Shaping a minibinder against a DC-UbP/UBTD2 domain

The surface this binder covers is mostly helical, with alanines, leucines, a serine and a threonine lying among acidic side chains. It belongs to a DC-UbP/UBTD2 N-terminal domain-containing protein from the CS clade. Every structure and effect described here is a prediction, and none rests on a binding measurement.

Target sequence: MGCASSTPVEEGTTGSNPFDALPAKEKPTKQYARPKWKSQEPMTLSQLQKKREEFWDTQPHYGGDRNIWDALKAACEADQETAKLLIESAGIIVAAHDMTVCYDERGAKYELPKYVLSEPVNLAKDQ

Starting minibinder, 65 residues: PSPEEREIRRELRIIVRRELRIGLRMYFIVNELVKKYGSQVYKEMVEDIKKIRRSLLDMQYALSQ

Structure prediction before any mutation:
């Protein structure tokens, strides 16, 4: 059941014709799955947070709109309801079901590594 | 709707989208105040900003009908 809920391609199905007839005009309450992943080496929460800050500090220098990068960071750090609000109100298009690929309204692409989107399943304890 | 009404609606849609873009900055700034000072008044401002953004999204949807 947990597949395809955030598919980037619009799907046409016969059984959903009234639903499909208004996809662009509906205000869908889309929930974005967060990826499940395992780090190659176990890392602590402190190490993860440092890795995340390095990503967010460096990516805007390589391109994209600063406000969109800031909105994506805020969405990653917010609860699910606030994240949806930020994504929708910023005009961000989530192309992958797990938020790893996003676009802005101008077509610029924003790729998010799994480690900014969720904790790894093998998170180590801080000592 | 008349041609005049359609033109007025188009102008309003442009303004609403501009407000949505500017409002991202406002959210980031107030969030920074919450992070630095933690005051309840700033936390309430974040909630107010979220309501404003939701209202602007509703207007955008209504204007697209």

On the binder's first helix, L20, L24, Y27 and F28 rest against the target, while R17 and R21 form salt bridges with target E105. The second helix contributes K50, R53, R54, L57 and Y61. Each mutant is made from the best design so far, the incumbent, and compared with it.

What does L63V do, shortening a leucine near the end of the second helix that has no lasting contact with the target? The mutant is expected to be a stronger binder and becomes the incumbent. V63 makes no lasting contact either, but the binder shifts, so that its L24 meets target S89 and its R54 pairs with target E81. Any benefit is presumably indirect.

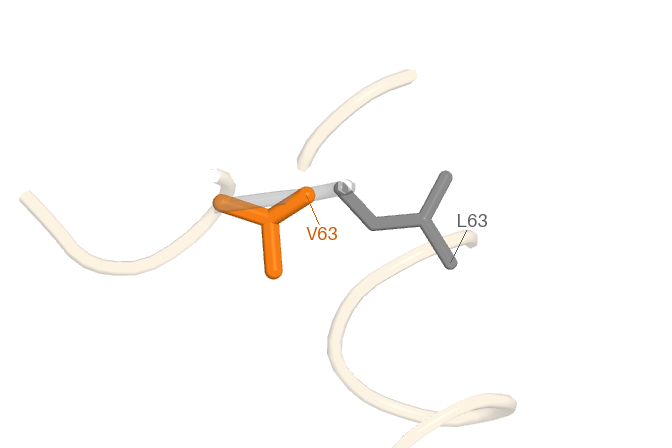
L63V, with the old side chain gray and the new one orange; target residues, blue in other close-ups, are too distant to appear. Here and below, any dashes link polar atoms that lie close in one sampled model; the description keeps to bonds found in a majority of the models.

How does R17M fare, given that this first-helix arginine pairs with target E105 and hydrogen-bonds to the backbone of target S89? A much weaker binder is expected, with no reliable placement on the target. Methionine has neither the charge nor the hydrogen-bond donors of arginine, which may be why.

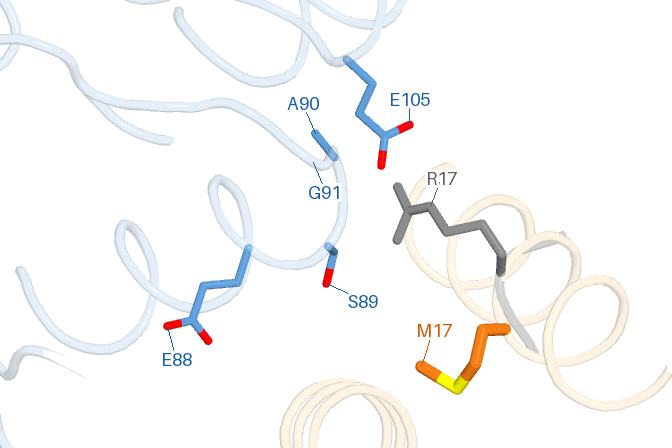
R17M, with target residues including S89, A90 and E105.

What about L24I, which moves the branch point of a first-helix leucine lying against target S89 and A90? This mutant is expected to be a far weaker binder, and its position is uncertain. Branching next to the backbone may fit poorly among the present neighbors.

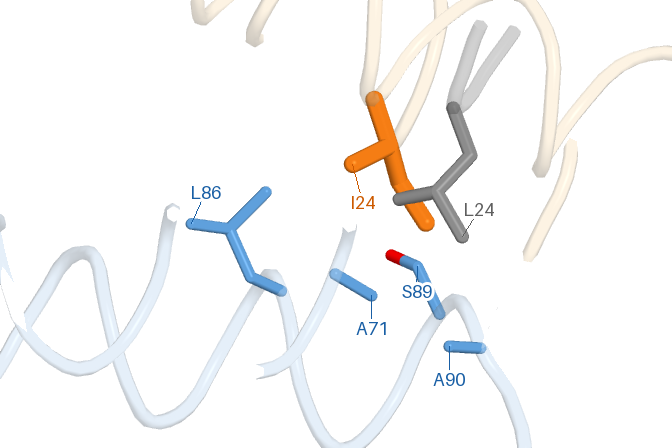
L24I, with target A71, L86, S89 and A90.

On the second helix, binder Y61 now only grazes target D20 and E88, so what follows from Y61V? The expectation is a much weaker binder, without a dependable bound arrangement. The tyrosine's faint contacts do not explain so large a loss.

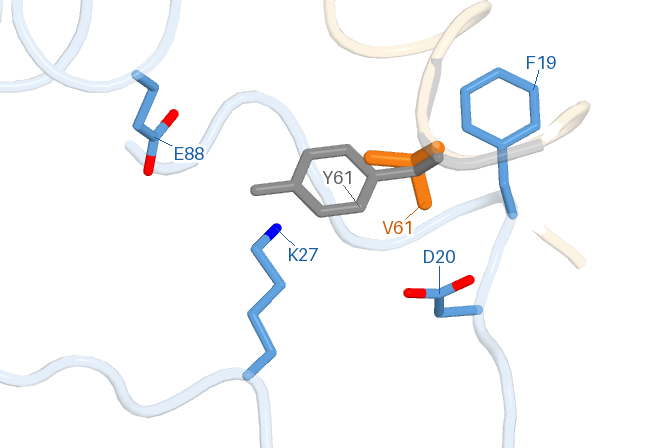
Y61V, with target F19, D20, K27 and E88.

And Y61W, which gives the same lightly touching position a larger ring? It too is expected to be a far weaker binder and cannot be placed with confidence. An aromatic ring alone seems insufficient to stand in for tyrosine.

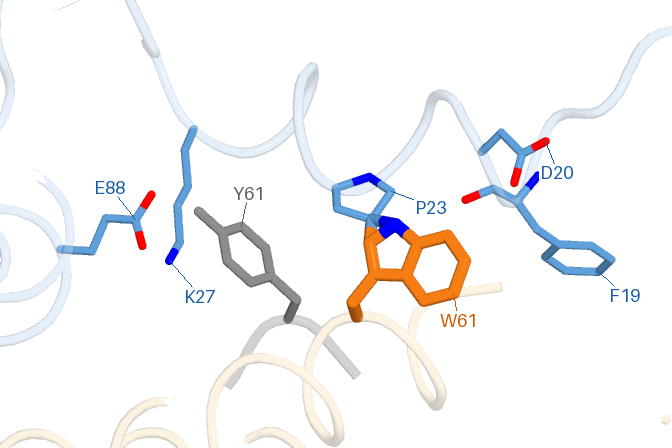
Y61W, with target F19, D20, P23, K27 and E88.

What happens with R21F, at a first-helix arginine that holds no regular target contact in the incumbent? A much weaker binder is expected, and no clear docking emerges. The incumbent's contacts offer no explanation.

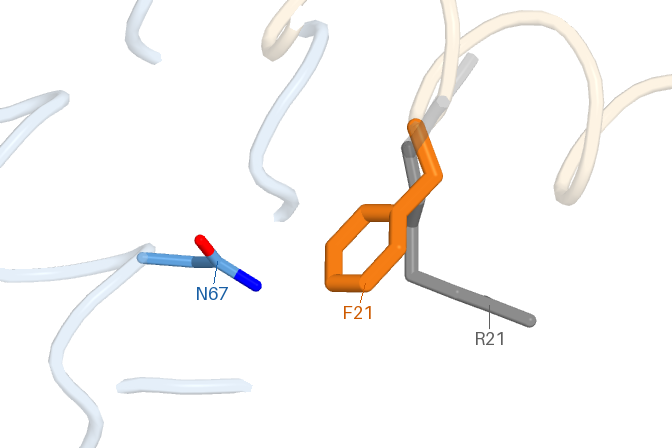
R21F, with target N67.

How do L24I and F28I behave together, where the leucine touches target S89 and A90 and the phenylalanine, a turn along, touches target D70 and A71? The pair is expected to make a stronger binder, and both mutations are carried forward. I24 keeps the leucine's partners and adds target A71, while I28 lies against target D70 and A74. Binder R21 regains its salt bridge to target E105, and binder R53 loses its hydrogen bond to target S89. Since L24I alone does badly, its effect depends on position 28. Perhaps removing the ring lets both isoleucines settle onto the small alanines.

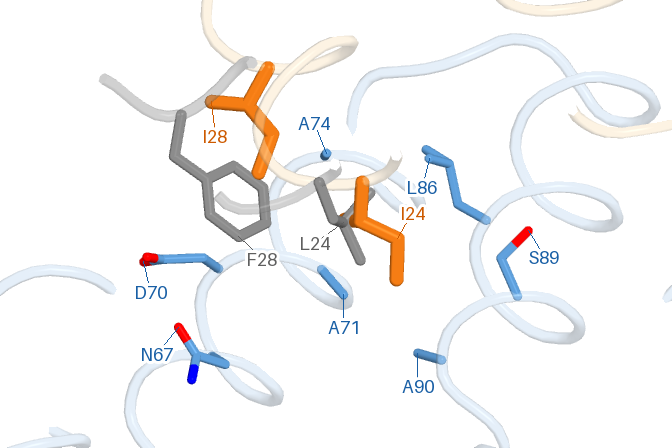
L24I and F28I, with target residues including D70, A71, A74, S89 and A90.

What comes of K35R with L57Y, when the first-helix lysine pairs with target E77 and the second-helix leucine leans on target L85 and E88? The result is expected to be a far weaker binder, lacking a trustworthy position. Arginine keeps the charge but changes its geometry, and tyrosine adds bulk, so either could be responsible.

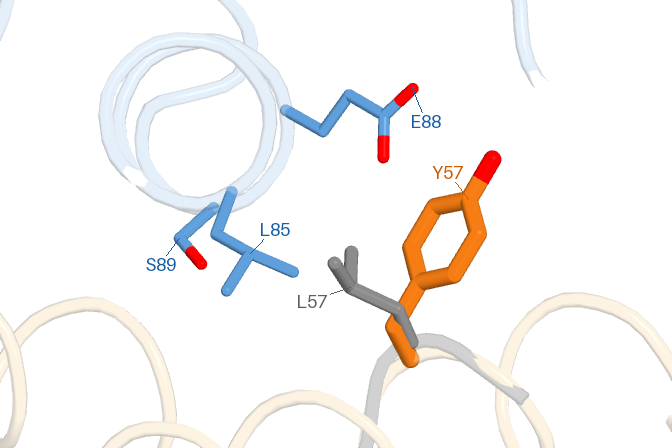
L57Y, with target L85, E88 and S89.

What if I24V and I28V each trim a carbon from the isoleucines that together cover target D70, A71, A74, S89 and A90? This mutant is expected to be a weaker binder. It sits differently, and neither valine stays in touch with the target. Valine is probably too short here, though the two mutations cannot be judged separately.

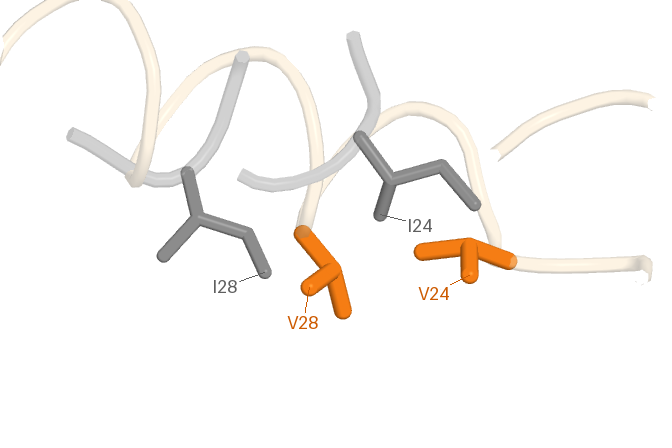
I24V and I28V, with no target residue near enough to draw.

Now that binder R21 pairs with target E105 and hydrogen-bonds to the backbone of target A90, what does R21H do? It is expected to give a much weaker binder, with no settled placement. Histidine is shorter and mostly uncharged, so it may reach neither partner.

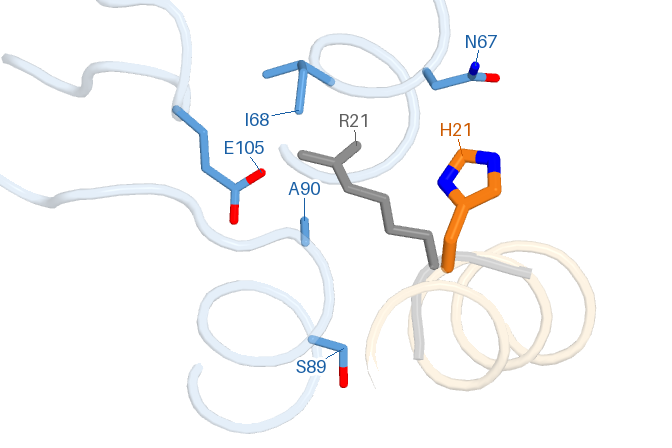
R21H, with target residues including I68, A90 and E105.

How does the first helix respond to L20Y and Y27W, where the leucine meets target S89 and the tyrosine covers target T82 and L86? A far weaker binder is expected, and its contacts cannot be assigned. Both side chains grow, so crowding at either site is plausible.

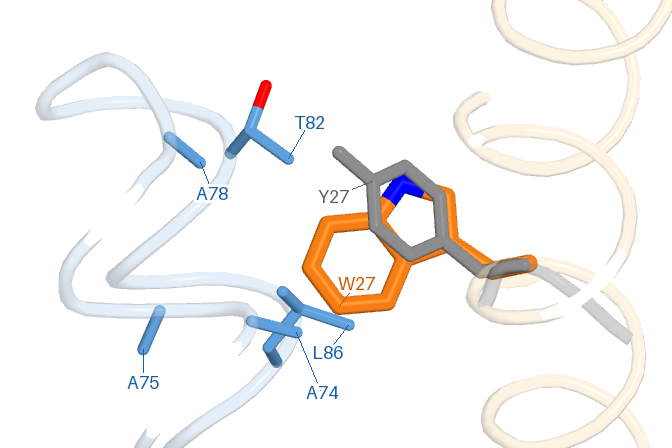
Y27W, with target A74, A75, A78, T82 and L86.

What of R21Y with K50L, replacing the arginine bonded to target A90 and E105 and a second-helix lysine that hydrogen-bonds to target T82 and touches target L85? The mutant is expected to bind about as well as the incumbent, which stays. Y21 gives up the salt bridge but keeps the backbone hydrogen bond to target A90 and also rests on that residue. L50 lies against target T82 and L85. New packing may offset the lost polar bonds, or one mutation may mask the other.

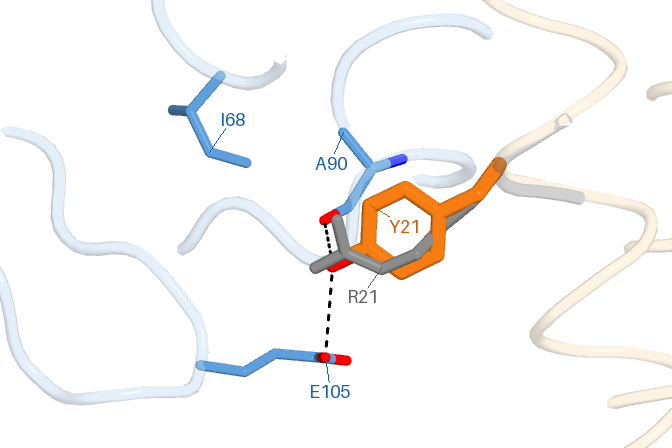
R21Y, with target I68, A90 and E105.

What does I28L change, reshaping the binder side chain that sits on target D70 and A74? The mutant is expected to be a much weaker binder, with no convincing fit. Leucine and isoleucine are the same size, which suggests that shape matters at this spot.

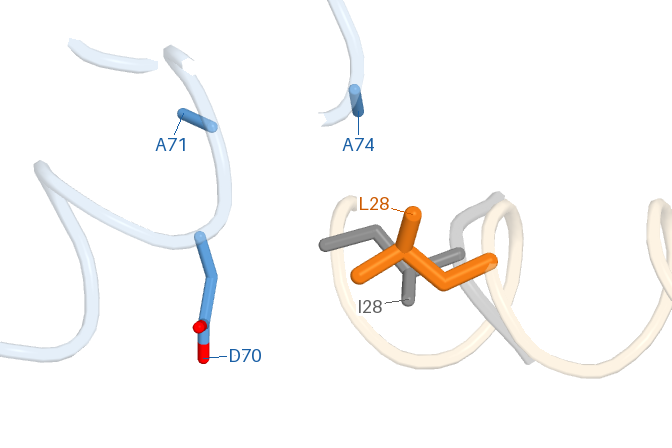
I28L, with target D70, A71 and A74.

How do K35Q and L57F fare, neutralizing the binder's partner for target E77 and putting a ring where its leucine meets target L85 and E88? Together they are expected to make a far weaker binder, whose placement is unresolved. The lost charge could matter, as could the ring. Both mutants with an aromatic residue at 57 do badly, but both also alter K35.

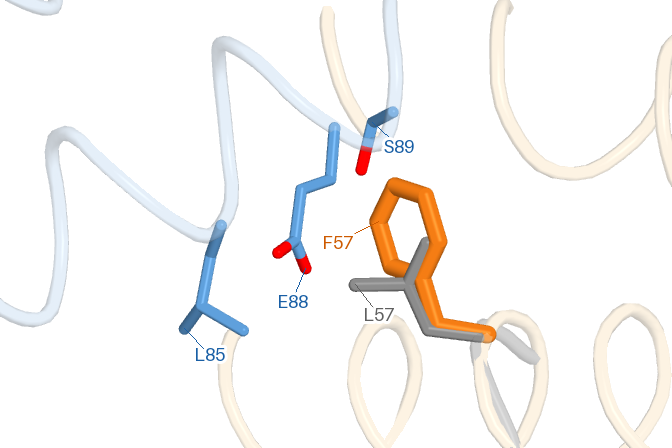
L57F, with target L85, E88 and S89.

What is the effect of Q40T, at a second-helix glutamine with no persistent target contact? A much weaker binder is expected, with no reliable docking. Contacts do not account for this, although threonine's lower preference for helices might.

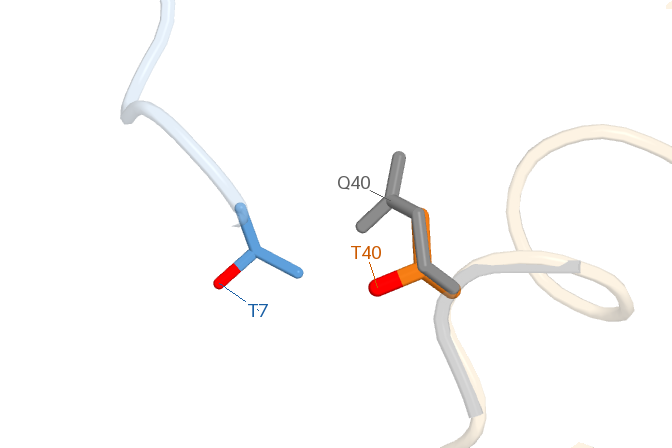
Q40T, with target T7.

What follows from L20M with R54V, when the first-helix leucine touches target S89 and the second-helix arginine pairs with target E81 while lying along target L85? This mutant is expected to be a far weaker binder and finds no well-defined position. Valine cannot form the salt bridge and methionine is more flexible than leucine, so either may contribute.

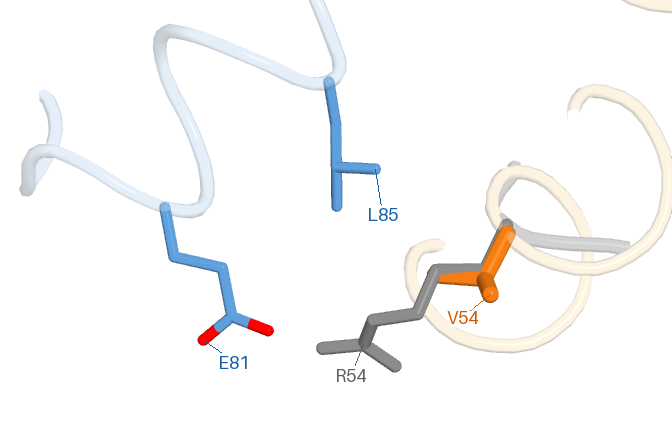
R54V, with target E81 and L85.

What does R53L do to a second-helix position where arginine rests against target L85? The mutant is expected to be a much stronger binder and takes over as incumbent. L53 keeps that contact, binder K50 now also presses on target T82, and binder L57 reaches target S89, while binder R21 loses its salt bridge to target E105. With the arginine's hydrogen bond already gone, leucine probably supplies the same packing without the cost of holding a charge beside a nonpolar side chain.

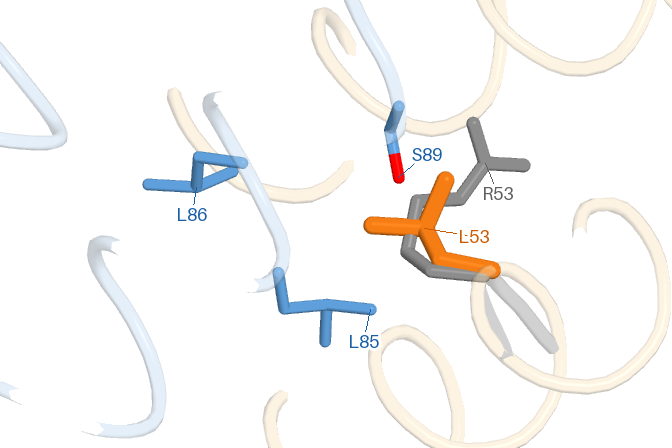
R53L, with target L85, L86 and S89.

The best design overall carries L24I, F28I, R53L and L63V. It is expected to be a much stronger binder than the starting design, and its interface is predicted with confidence.

Final sequence: PSPEEREIRRELRIIVRRELRIGIRMYIIVNELVKKYGSQVYKEMVEDIKKILRSLLDMQYAVSQ

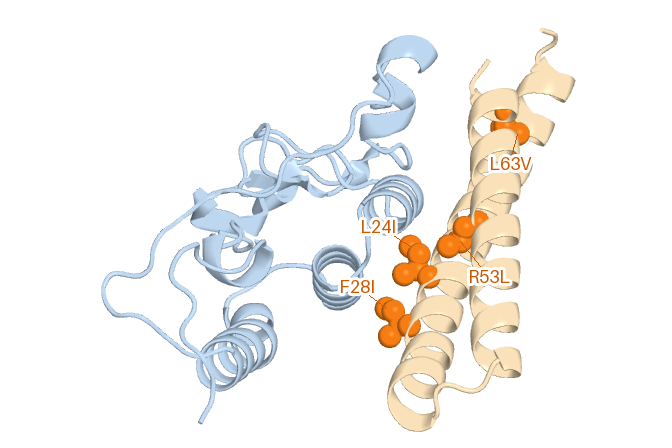
The whole final complex, with the target pale blue, the binder pale orange and the side chains that differ from the start as orange spheres.

The predictions favor a binder that lays closely fitting nonpolar side chains on this target's helical surface. On the binder's first helix, that means isoleucines together at 24 and 28 over target A71, A74 and A90, with L20 on target S89 and Y27 on target T82 and L86. On the second, it means leucine at 53 against target L85 and at 57 against target E88 and S89. Positive side chains complete the interface: binder R25, K35 and R54 pair with target D70, E77 and E88 respectively, and binder K50 hydrogen-bonds to target T82.

The predictions disfavor valines at both 24 and 28, and I24 alongside leucine or phenylalanine at 28. Larger rings at binder positions 20, 27 and 57, and replacements for K35 or R54, also look risky, though that evidence comes only from paired mutations. At 21, arginine is favored over phenylalanine or histidine, while tyrosine is tolerated together with K50L. Binder R17, Q40 and Y61 are best kept as well, since the replacements tried are predicted to weaken binding greatly even though these residues hold no steady contact in the final interface.